# Reading a Phosphocarrier Surface: An Antibody Self-Test

The binder, an antibody Fv, covers a surface of the target built from helix residues Ile13, Ile16, Lys17, Ile45 and Tyr48, strand residues Tyr37 and Asp40, and loop residues Lys42, Ser43 and Asn51. It mixes greasy patches with charged spots. The target is an HPr family phosphocarrier protein from Robinsoniella.

Target sequence: MMMITMYIQLKSIDAIKEFVDVVSEIDGETELISGRYMIDAKSVIDIYSINLSGPVQLNIRMDHEYNLDRLRKFQVYPDDE

Starting design, heavy chain (HC) and light chain (LC): VH: EVQLVESGGGLVQPGGSLRLSCAASGFTSDSSVTHWVRQAPGKGLEWVGLIFLGLGGAIYDPKFQDRATISADNSKNTAYLQMNSLRAEDTAVYYCARHGHHLFGYWGQGTLVTVSS VL: DIQMTQSPSSLSASVGDRVTITCRASRDVGRSLNWYQQKPGKAPKVLIYYASNLYEGVPSRFSGSGSGTDYTLTISSLQPEDFATYYCLQSFRDPFTFGQGTKVEIK

The two are predicted to dock like this:
Amino acid sequence: MMMITMYIQLKSIDAIKEFVDVVSEIDGETELISGRYMIDAKSVIDIYSINLSGPVQLNIRMDHEYNLDRLRKFQVYPDDE
Amino acid sequence: EVQLVESGGGLVQPGGSLRLSCAASGFTSDSSVTHWVRQAPGKGLEWVGLIFLGLGGAIYDPKFQDRATISADNSKNTAYLQMNSLRAEDTAVYYCARHGHHLFGYWGQGTLVTVSS
Amino acid sequence: DIQMTQSPSSLSASVGDRVTITCRASRDVGRSLNWYQQKPGKAPKVLIYYASNLYEGVPSRFSGSGSGTDYTLTISSLQPEDFATYYCLQSFRDPFTFGQGTKVEIK
């Protein structure tokens, strides 16, 4: 069991749609966290319904390693000091 | 109390246009989209599209995309559906909807559009 | 586009009956499947979201189940106020699509 956490930012409808396509191919649980809301990252309507004006946290729980390179274009690093 | 109220329905001739309004009030939580759903008399529900209230932009069912425009005026808490080139098969009750705690928890009462000669 | 097929299109039942309505998606919808109740002249009302979660205020006689392409709404003991039309909705991908509806009528 692996748990991957990253921050992502989705600034356009096209970015949202591409992101959902990518996460839907991951064999594992995927969650987005925006404030107090936790949603299934594979549910496009739930993503449409959360606040996407800033970065949101993506959690991925999977039982073996997958190639996550397609997620890097969405990834942001809100922490710097 | 959250409330959605549609308006702007009525009788229109084929080829005409209408602009429907969805006035929202009583929101105390963030809602990022408003949806439009319609129902022809005696028929089922059909999703038309949505508008992102914060992000901006709209998504449509492709069969409406060439003649529907969904927009919003956040200063009035109102979303709009503009339909052009209306046909008899566009006769329907048009609803707007938003999330409550979850998907489509709030619906308006609907506004009837009748397309007839 | 994802097609949603409900069965049956209509049914007749008596108060107290167990009612089962099914919804089949043309592809896996990842449990992004929702159920709505609509009475004549009224807007739809949410019953079930994410396949099996009861919306706030919905009586416990309603339940949802299923995964992948096959989903079920069950009313364990039909009440007079449950005579209505029921719709499933896939919310997995736009365009979001409803089933054609199931009318539950008094026998």

Structures and outcomes here are computed, not measured, so experiments could tell a different story. Numbering runs sequentially along each chain. Each mutant is compared with the template, the best design so far; its replacements are kept only if it is predicted to bind better.

## The light-chain edge: Asp21, Asp40 and Lys42

Q: In the template, HC Asp30 lies lightly against target Asn51. LC Arg93 forms a salt bridge with target Asp21 and hydrogen bonds to Ser24 and the backbone of Lys42. How should the HC Asp30Leu, LC Arg93Met mutant rank against the template in predicted binding?

A: Below the template, by prediction. Leu30 finds no steady target contact, and Met93 only grazes target Val44. A likely reason is that uncharged methionine cannot replace arginine's salt bridge, though the two replacements are not separated.

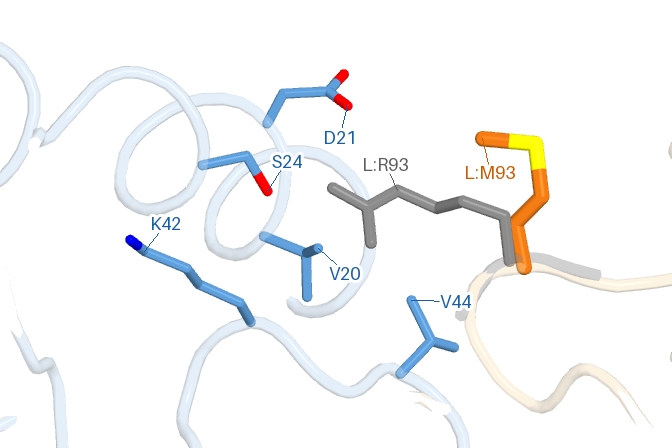
Close-up of LC Arg93Met, with the old side chain in gray, the new one in orange and target residues Val20, Asp21, Ser24, Lys42 and Val44 in blue. Here and below, any dashes link polar atoms that lie close in one sampled model; the description keeps to bonds found in a majority of the models.

Q: HC Gly54 has no steady target contact, and LC Gly30 just brushes target Asp40. Quick sanity check on HC Gly54Gln with LC Gly30Arg: predicted gain, loss or wash?

A: A predicted gain, so both replacements join the template. Arg30 forms a salt bridge with target Asp40 and lies along Lys42, despite the like charge there. Gln54 makes only slight contact with target Asn51. Opposite charges meeting at Asp40 probably help, but the credit is shared.

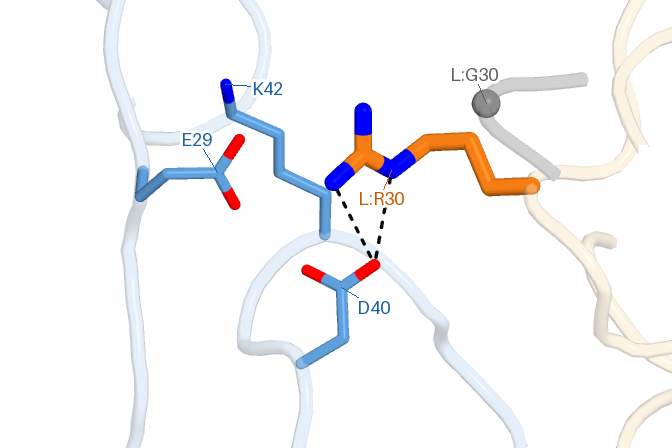
Close-up of LC Gly30Arg with target residues Glu29, Asp40 and Lys42.

Q: HC Leu50 rests on target Tyr48, while LC Arg30 holds Asp40 and lies along Lys42. After HC Leu50Ile and LC Arg30Lys, is the binder predicted to bind more or less avidly?

A: Less avidly, the model suggests. Ile50 still rests on Tyr48, but Lys30 has no steady target contact. The lost salt bridge may matter: lysine keeps the positive charge, yet does not hold Asp40 here. LC Ser32 also loses its hydrogen bond to target Ser43.

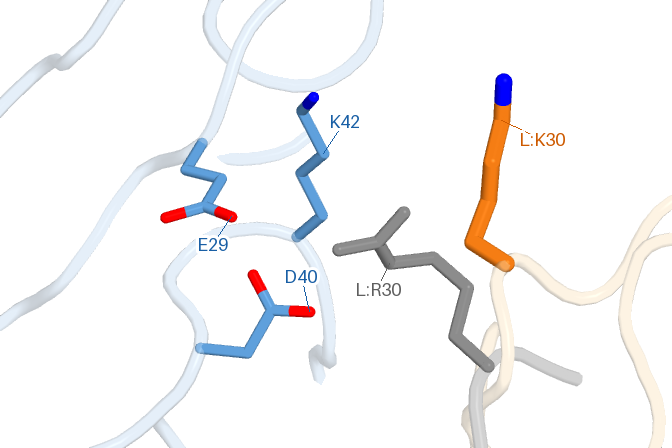
Close-up of LC Arg30Lys with target residues Glu29, Asp40 and Lys42.

## The central patch: Ile45, Tyr48 and Tyr37

Q: HC Leu103 sits against target Ile45. LC Asp94 forms a salt bridge with target Lys17 and a hydrogen bond to Tyr48. How should the HC Leu103Ala, LC Asp94Leu mutant rank against the template in predicted binding?

A: Far below it, by prediction. Ala103 hardly reaches Ile45, and Leu94 lies on Tyr48 without pairing with Lys17. Losing a negative charge opposite a lysine is a plausible cause, but the smaller residue at HC 103 may contribute. The LC Arg30 contacts with Asp40 and Lys42 vanish too.

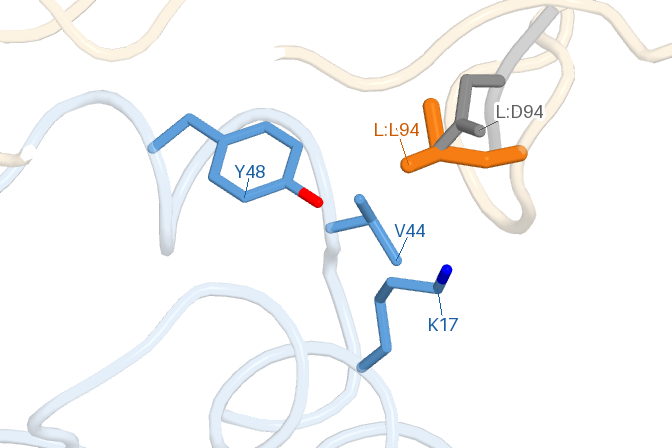
Close-up of LC Asp94Leu with target residues Lys17, Val44 and Tyr48.

Q: LC Arg30 again holds target Asp40, and LC Phe96 is buried against target Val44, Ile45 and Tyr48. Quick sanity check on LC Arg30Tyr with LC Phe96Tyr: predicted gain, loss or wash?

A: A predicted loss, and a large one. The model cannot place either new tyrosine with confidence, so there are no reliable new contacts to interpret, and the cause stays open.

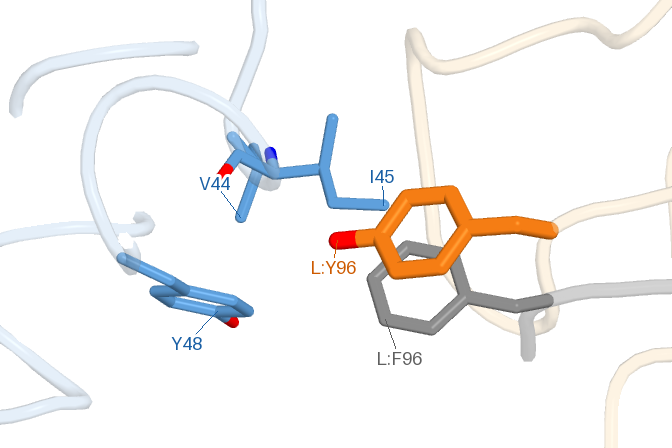
Close-up of LC Phe96Tyr with target residues Val44, Ile45 and Tyr48.

Q: HC Gln54 makes slight contact with target Asn51, and HC His102 lies against target Tyr37. After HC Gln54Thr and HC His102Arg, is the binder predicted to bind more or less avidly?

A: More avidly, by prediction, and both replacements enter the template. Yet Thr54 has no steady target contact and Arg102 only skims Tyr37. The listed contacts do not explain the improvement.

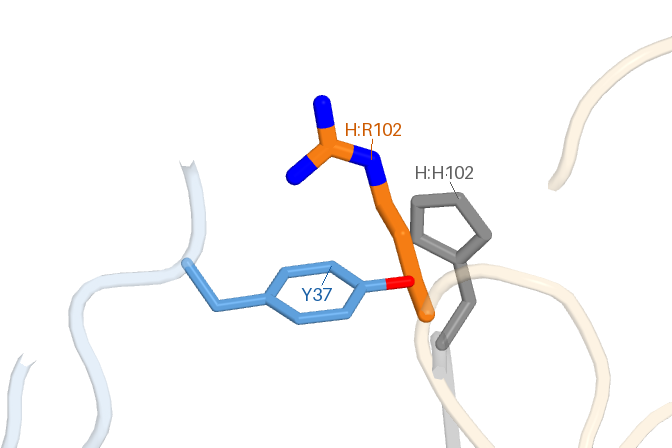
Close-up of HC His102Arg with target residue Tyr37.

Q: HC His99 lies against target Ile45 and Ser49 and hydrogen-bonds to Ser49; LC Ser91 sits on Ile45. How should the HC His99Phe, LC Ser91Val mutant rank against the template in predicted binding?

A: Above it, by prediction, and both replacements are kept. Phe99 touches Ile45 and Ser49 only lightly, while Val91 stays on Ile45, where a greasier side chain plausibly suits a greasy neighbor. Elsewhere, HC Ser31 gains a hydrogen bond to the backbone of target Ile50 and contact with Asn51.

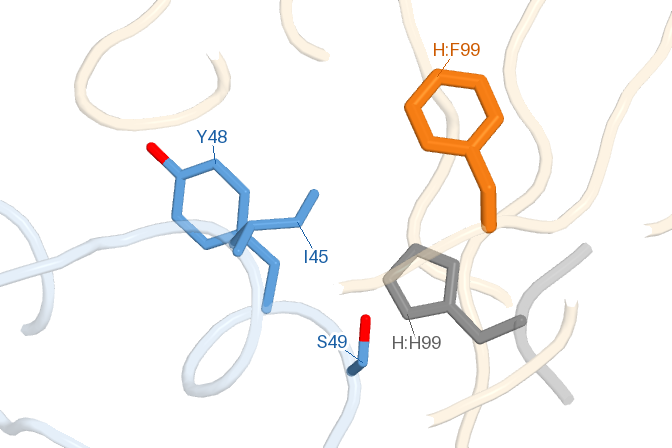
Close-up of HC His99Phe with target residues Ile45, Tyr48 and Ser49.

## The heavy-chain side: Ser12, Ile13 and Ile16

Q: HC Thr54 has no steady target contact, and HC Gly57 only touches target Ile13. Quick sanity check on HC Thr54Gln with HC Gly57Glu: predicted gain, loss or wash?

A: A large predicted loss. Glu57 actually gains contact with target Ser12 and Ile13, including a hydrogen bond to Ile13's backbone; Gln54 still finds nothing steady. However, HC Ser31 loses its contacts with Ile50 and Asn51, and HC His101 loses its backbone hydrogen bond to Asp46. Those losses may outweigh the local gains.

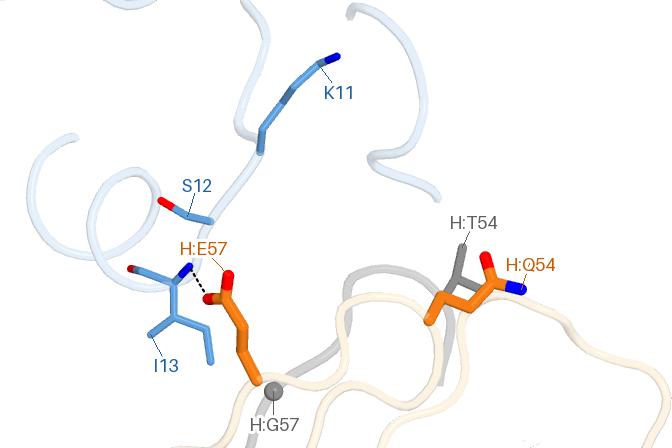
Close-up of HC Gly57Glu and HC Thr54Gln with target residues Lys11, Ser12 and Ile13.

Q: HC Phe52 nestles against target Ile13, Ile16 and Tyr48, whereas HC Leu53 has no steady target contact. After HC Phe52Val and HC Leu53Val, is the binder predicted to bind more or less avidly?

A: Less avidly, it is predicted. Val52 keeps Ile13 and Tyr48 but loses Ile16; Val53 remains without steady contact. Valine's smaller size probably leaves the greasy patch less well covered. HC Ser31 also loses its target contacts.

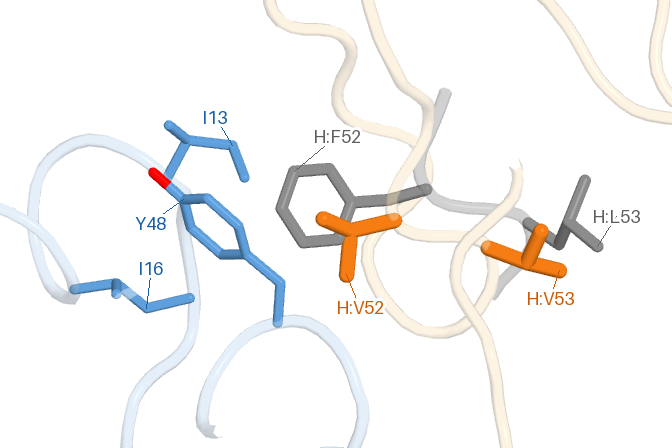
Close-up of HC Phe52Val and HC Leu53Val with target residues Ile13, Ile16 and Tyr48.

## The first light-chain loop: Ser43 and Asp40

Q: HC Thr54 has no steady target contact, and LC Ser32 hydrogen-bonds to target Ser43. How should the HC Thr54Gln, LC Ser32His mutant rank against the template in predicted binding?

A: Far below it, by prediction. His32 now hydrogen-bonds to target Asp40 and lies against Ser43, but LC Arg30 loses its salt bridge with Asp40. The bulkier histidine may disturb that pairing. Gln54 has no steady contact, and HC Ser31 loses its own.

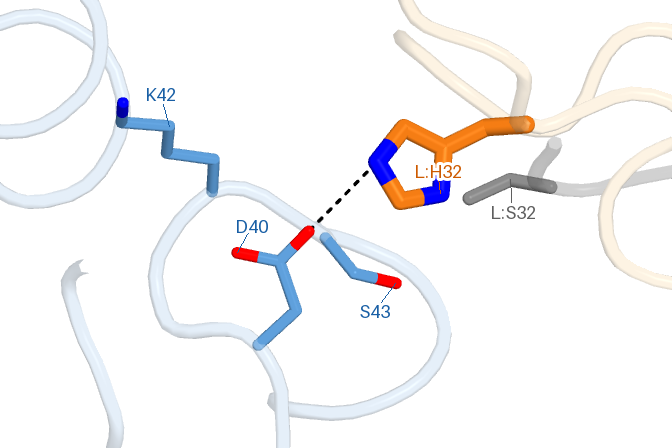
Close-up of LC Ser32His with target residues Asp40, Lys42 and Ser43.

Q: LC Ser32 hydrogen-bonds to target Ser43, while LC Asn53 has no steady target contact. Quick sanity check on LC Ser32His with LC Asn53Ser: predicted gain, loss or wash?

A: Again a large predicted loss. His32 keeps a hydrogen bond to Ser43 and lies against it, and Ser53 contacts nothing steadily. The local picture therefore does not explain the drop, though HC His101 loses its contacts with target Asp46.

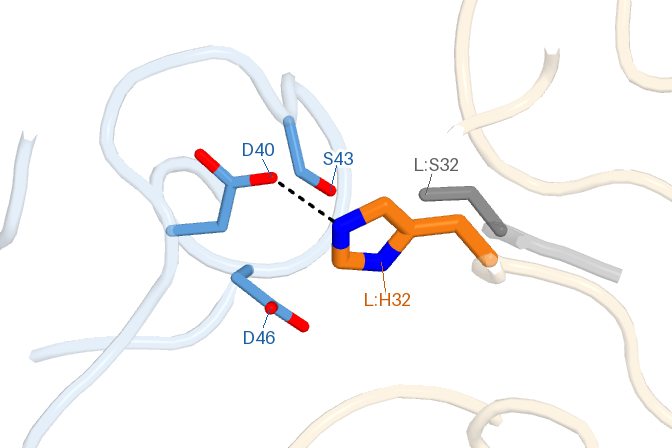
Close-up of LC Ser32His with target residues Asp40, Ser43 and Asp46.

## Both chains across the center

Q: LC Asp94 pairs with target Lys17 and hydrogen-bonds to Tyr48; LC Phe96 covers target Val44, Ile45 and Tyr48. After LC Asp94Gly and LC Phe96Leu, is the binder predicted to bind more or less avidly?

A: Much less avidly, the model predicts. Neither new residue is placed with confidence, so new contacts cannot be read. Still, glycine has no side chain with which to pair with Lys17, a plausible part of the loss.

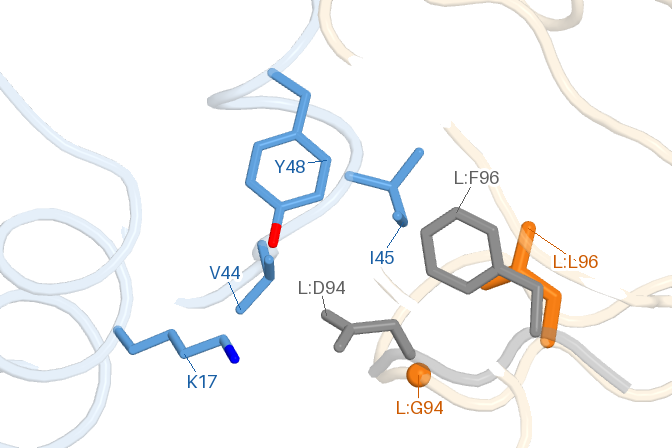
Close-up of LC Phe96Leu and LC Asp94Gly with target residues Lys17, Val44, Ile45 and Tyr48.

Q: HC Gly100 lightly touches target Ile45, Asp46 and Ser49, and LC Arg30 holds Asp40 and lies along Lys42. How should the HC Gly100Gln, LC Arg30Gly mutant rank against the template in predicted binding?

A: Far below it, by prediction. Gln100 only grazes Ser49, and Gly30 has no steady target contact. HC Arg102 gains a salt bridge with target Asp46, but this does not rescue the mutant. Losing arginine's charge beside Asp40 is one likely contributor.

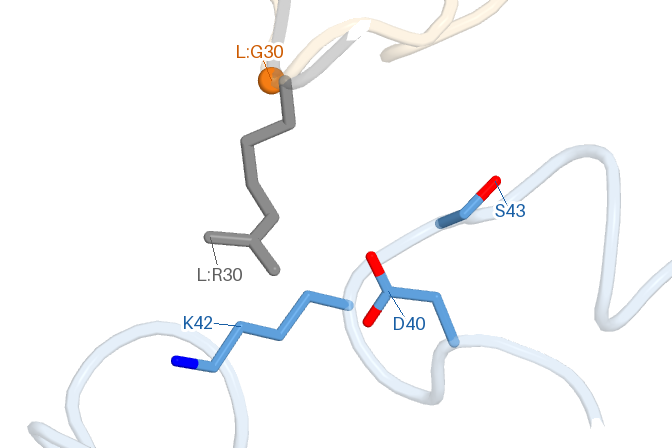
Close-up of LC Arg30Gly with target residues Asp40, Lys42 and Ser43.

Q: HC Leu103 now lies against target Tyr37 and Ser49, and LC Arg30 still holds Asp40. Quick sanity check on HC Leu103Thr with LC Arg30Leu: predicted gain, loss or wash?

A: A predicted loss. Thr103 has no steady target contact, and Leu30 merely grazes Lys42. Uncharged leucine cannot form the salt bridge with Asp40, which may explain part of the result.

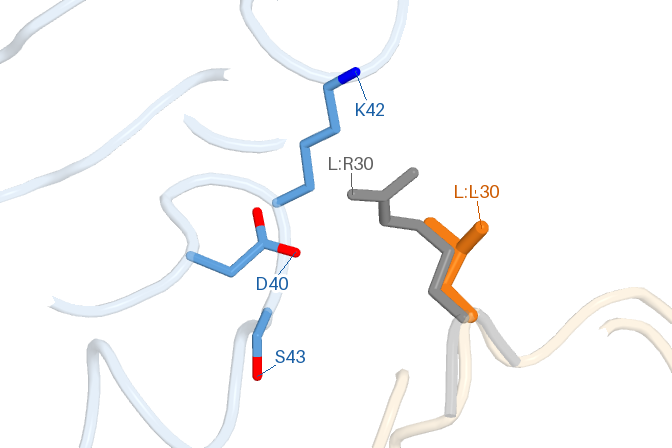
Close-up of LC Arg30Leu with target residues Asp40, Lys42 and Ser43.

Q: HC Ser31 hydrogen-bonds to the backbone of target Ile50 and lies against Asn51; LC Val91 sits on Ile45. After HC Ser31Ala and LC Val91Ile, is the binder predicted to bind more or less avidly?

A: Much less avidly, by prediction. Ala31 has no steady target contact, while Ile91 remains on Ile45. Alanine lacks the hydroxyl needed for serine's hydrogen bond, a likely contributor.

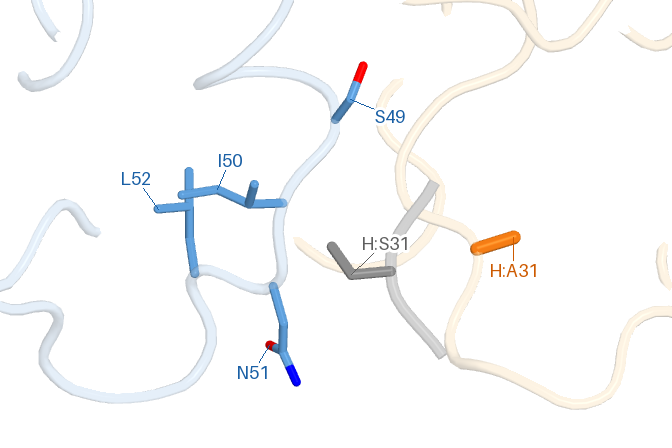
Close-up of HC Ser31Ala with target residues Ser49, Ile50, Asn51 and Leu52.

## The overall best design

The best design is the template carrying HC Gln54Thr, HC His102Arg, HC His99Phe, LC Gly30Arg and LC Ser91Val. It is predicted to bind far better than the starting design.

Final design, HC and LC: VH: EVQLVESGGGLVQPGGSLRLSCAASGFTSDSSVTHWVRQAPGKGLEWVGLIFLTLGGAIYDPKFQDRATISADNSKNTAYLQMNSLRAEDTAVYYCARFGHRLFGYWGQGTLVTVSS VL: DIQMTQSPSSLSASVGDRVTITCRASRDVRRSLNWYQQKPGKAPKVLIYYASNLYEGVPSRFSGSGSGTDYTLTISSLQPEDFATYYCLQVFRDPFTFGQGTKVEIK

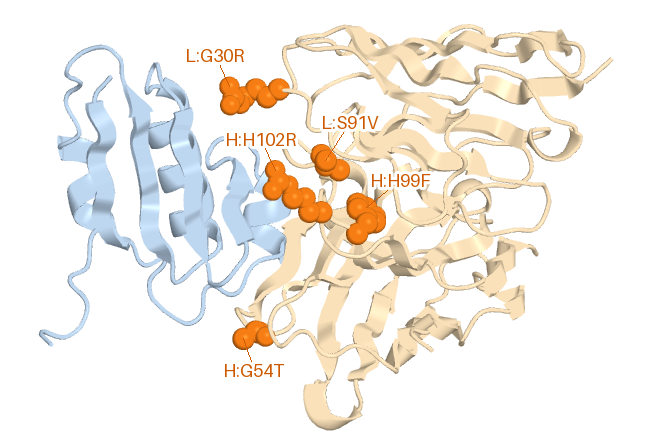
The whole final complex, with the target in pale blue, the binder in pale orange and the side chains that differ from the start as orange spheres.

## What this surface asks of a binder

The predictions favor charge opposite charge at the edges. Arginine at LC 30 suits target Asp40; lysine, tyrosine, glycine and leucine all appear in weaker predicted mutants, though never alone. Arginine at LC 93 and aspartate at LC 94, facing Lys17, also look worth keeping.

In the center, they favor greasy side chains of sufficient size: phenylalanine at HC 52 and LC 96, and leucine at HC 103. Valine at LC 91 suits Ile45; isoleucine keeps that contact, but its effect is not isolated.

Small polar residues have their place too: serine at HC 31, near Ile50 and Asn51, and serine at LC 32, near Ser43. Histidine at LC 32 fares badly in both pairings tried.

HC 54 remains unsettled, since glutamine appears in both better and worse mutants. The predictions advise against trimming the greasy center, removing charges that have partners, or judging a replacement by its local contacts alone.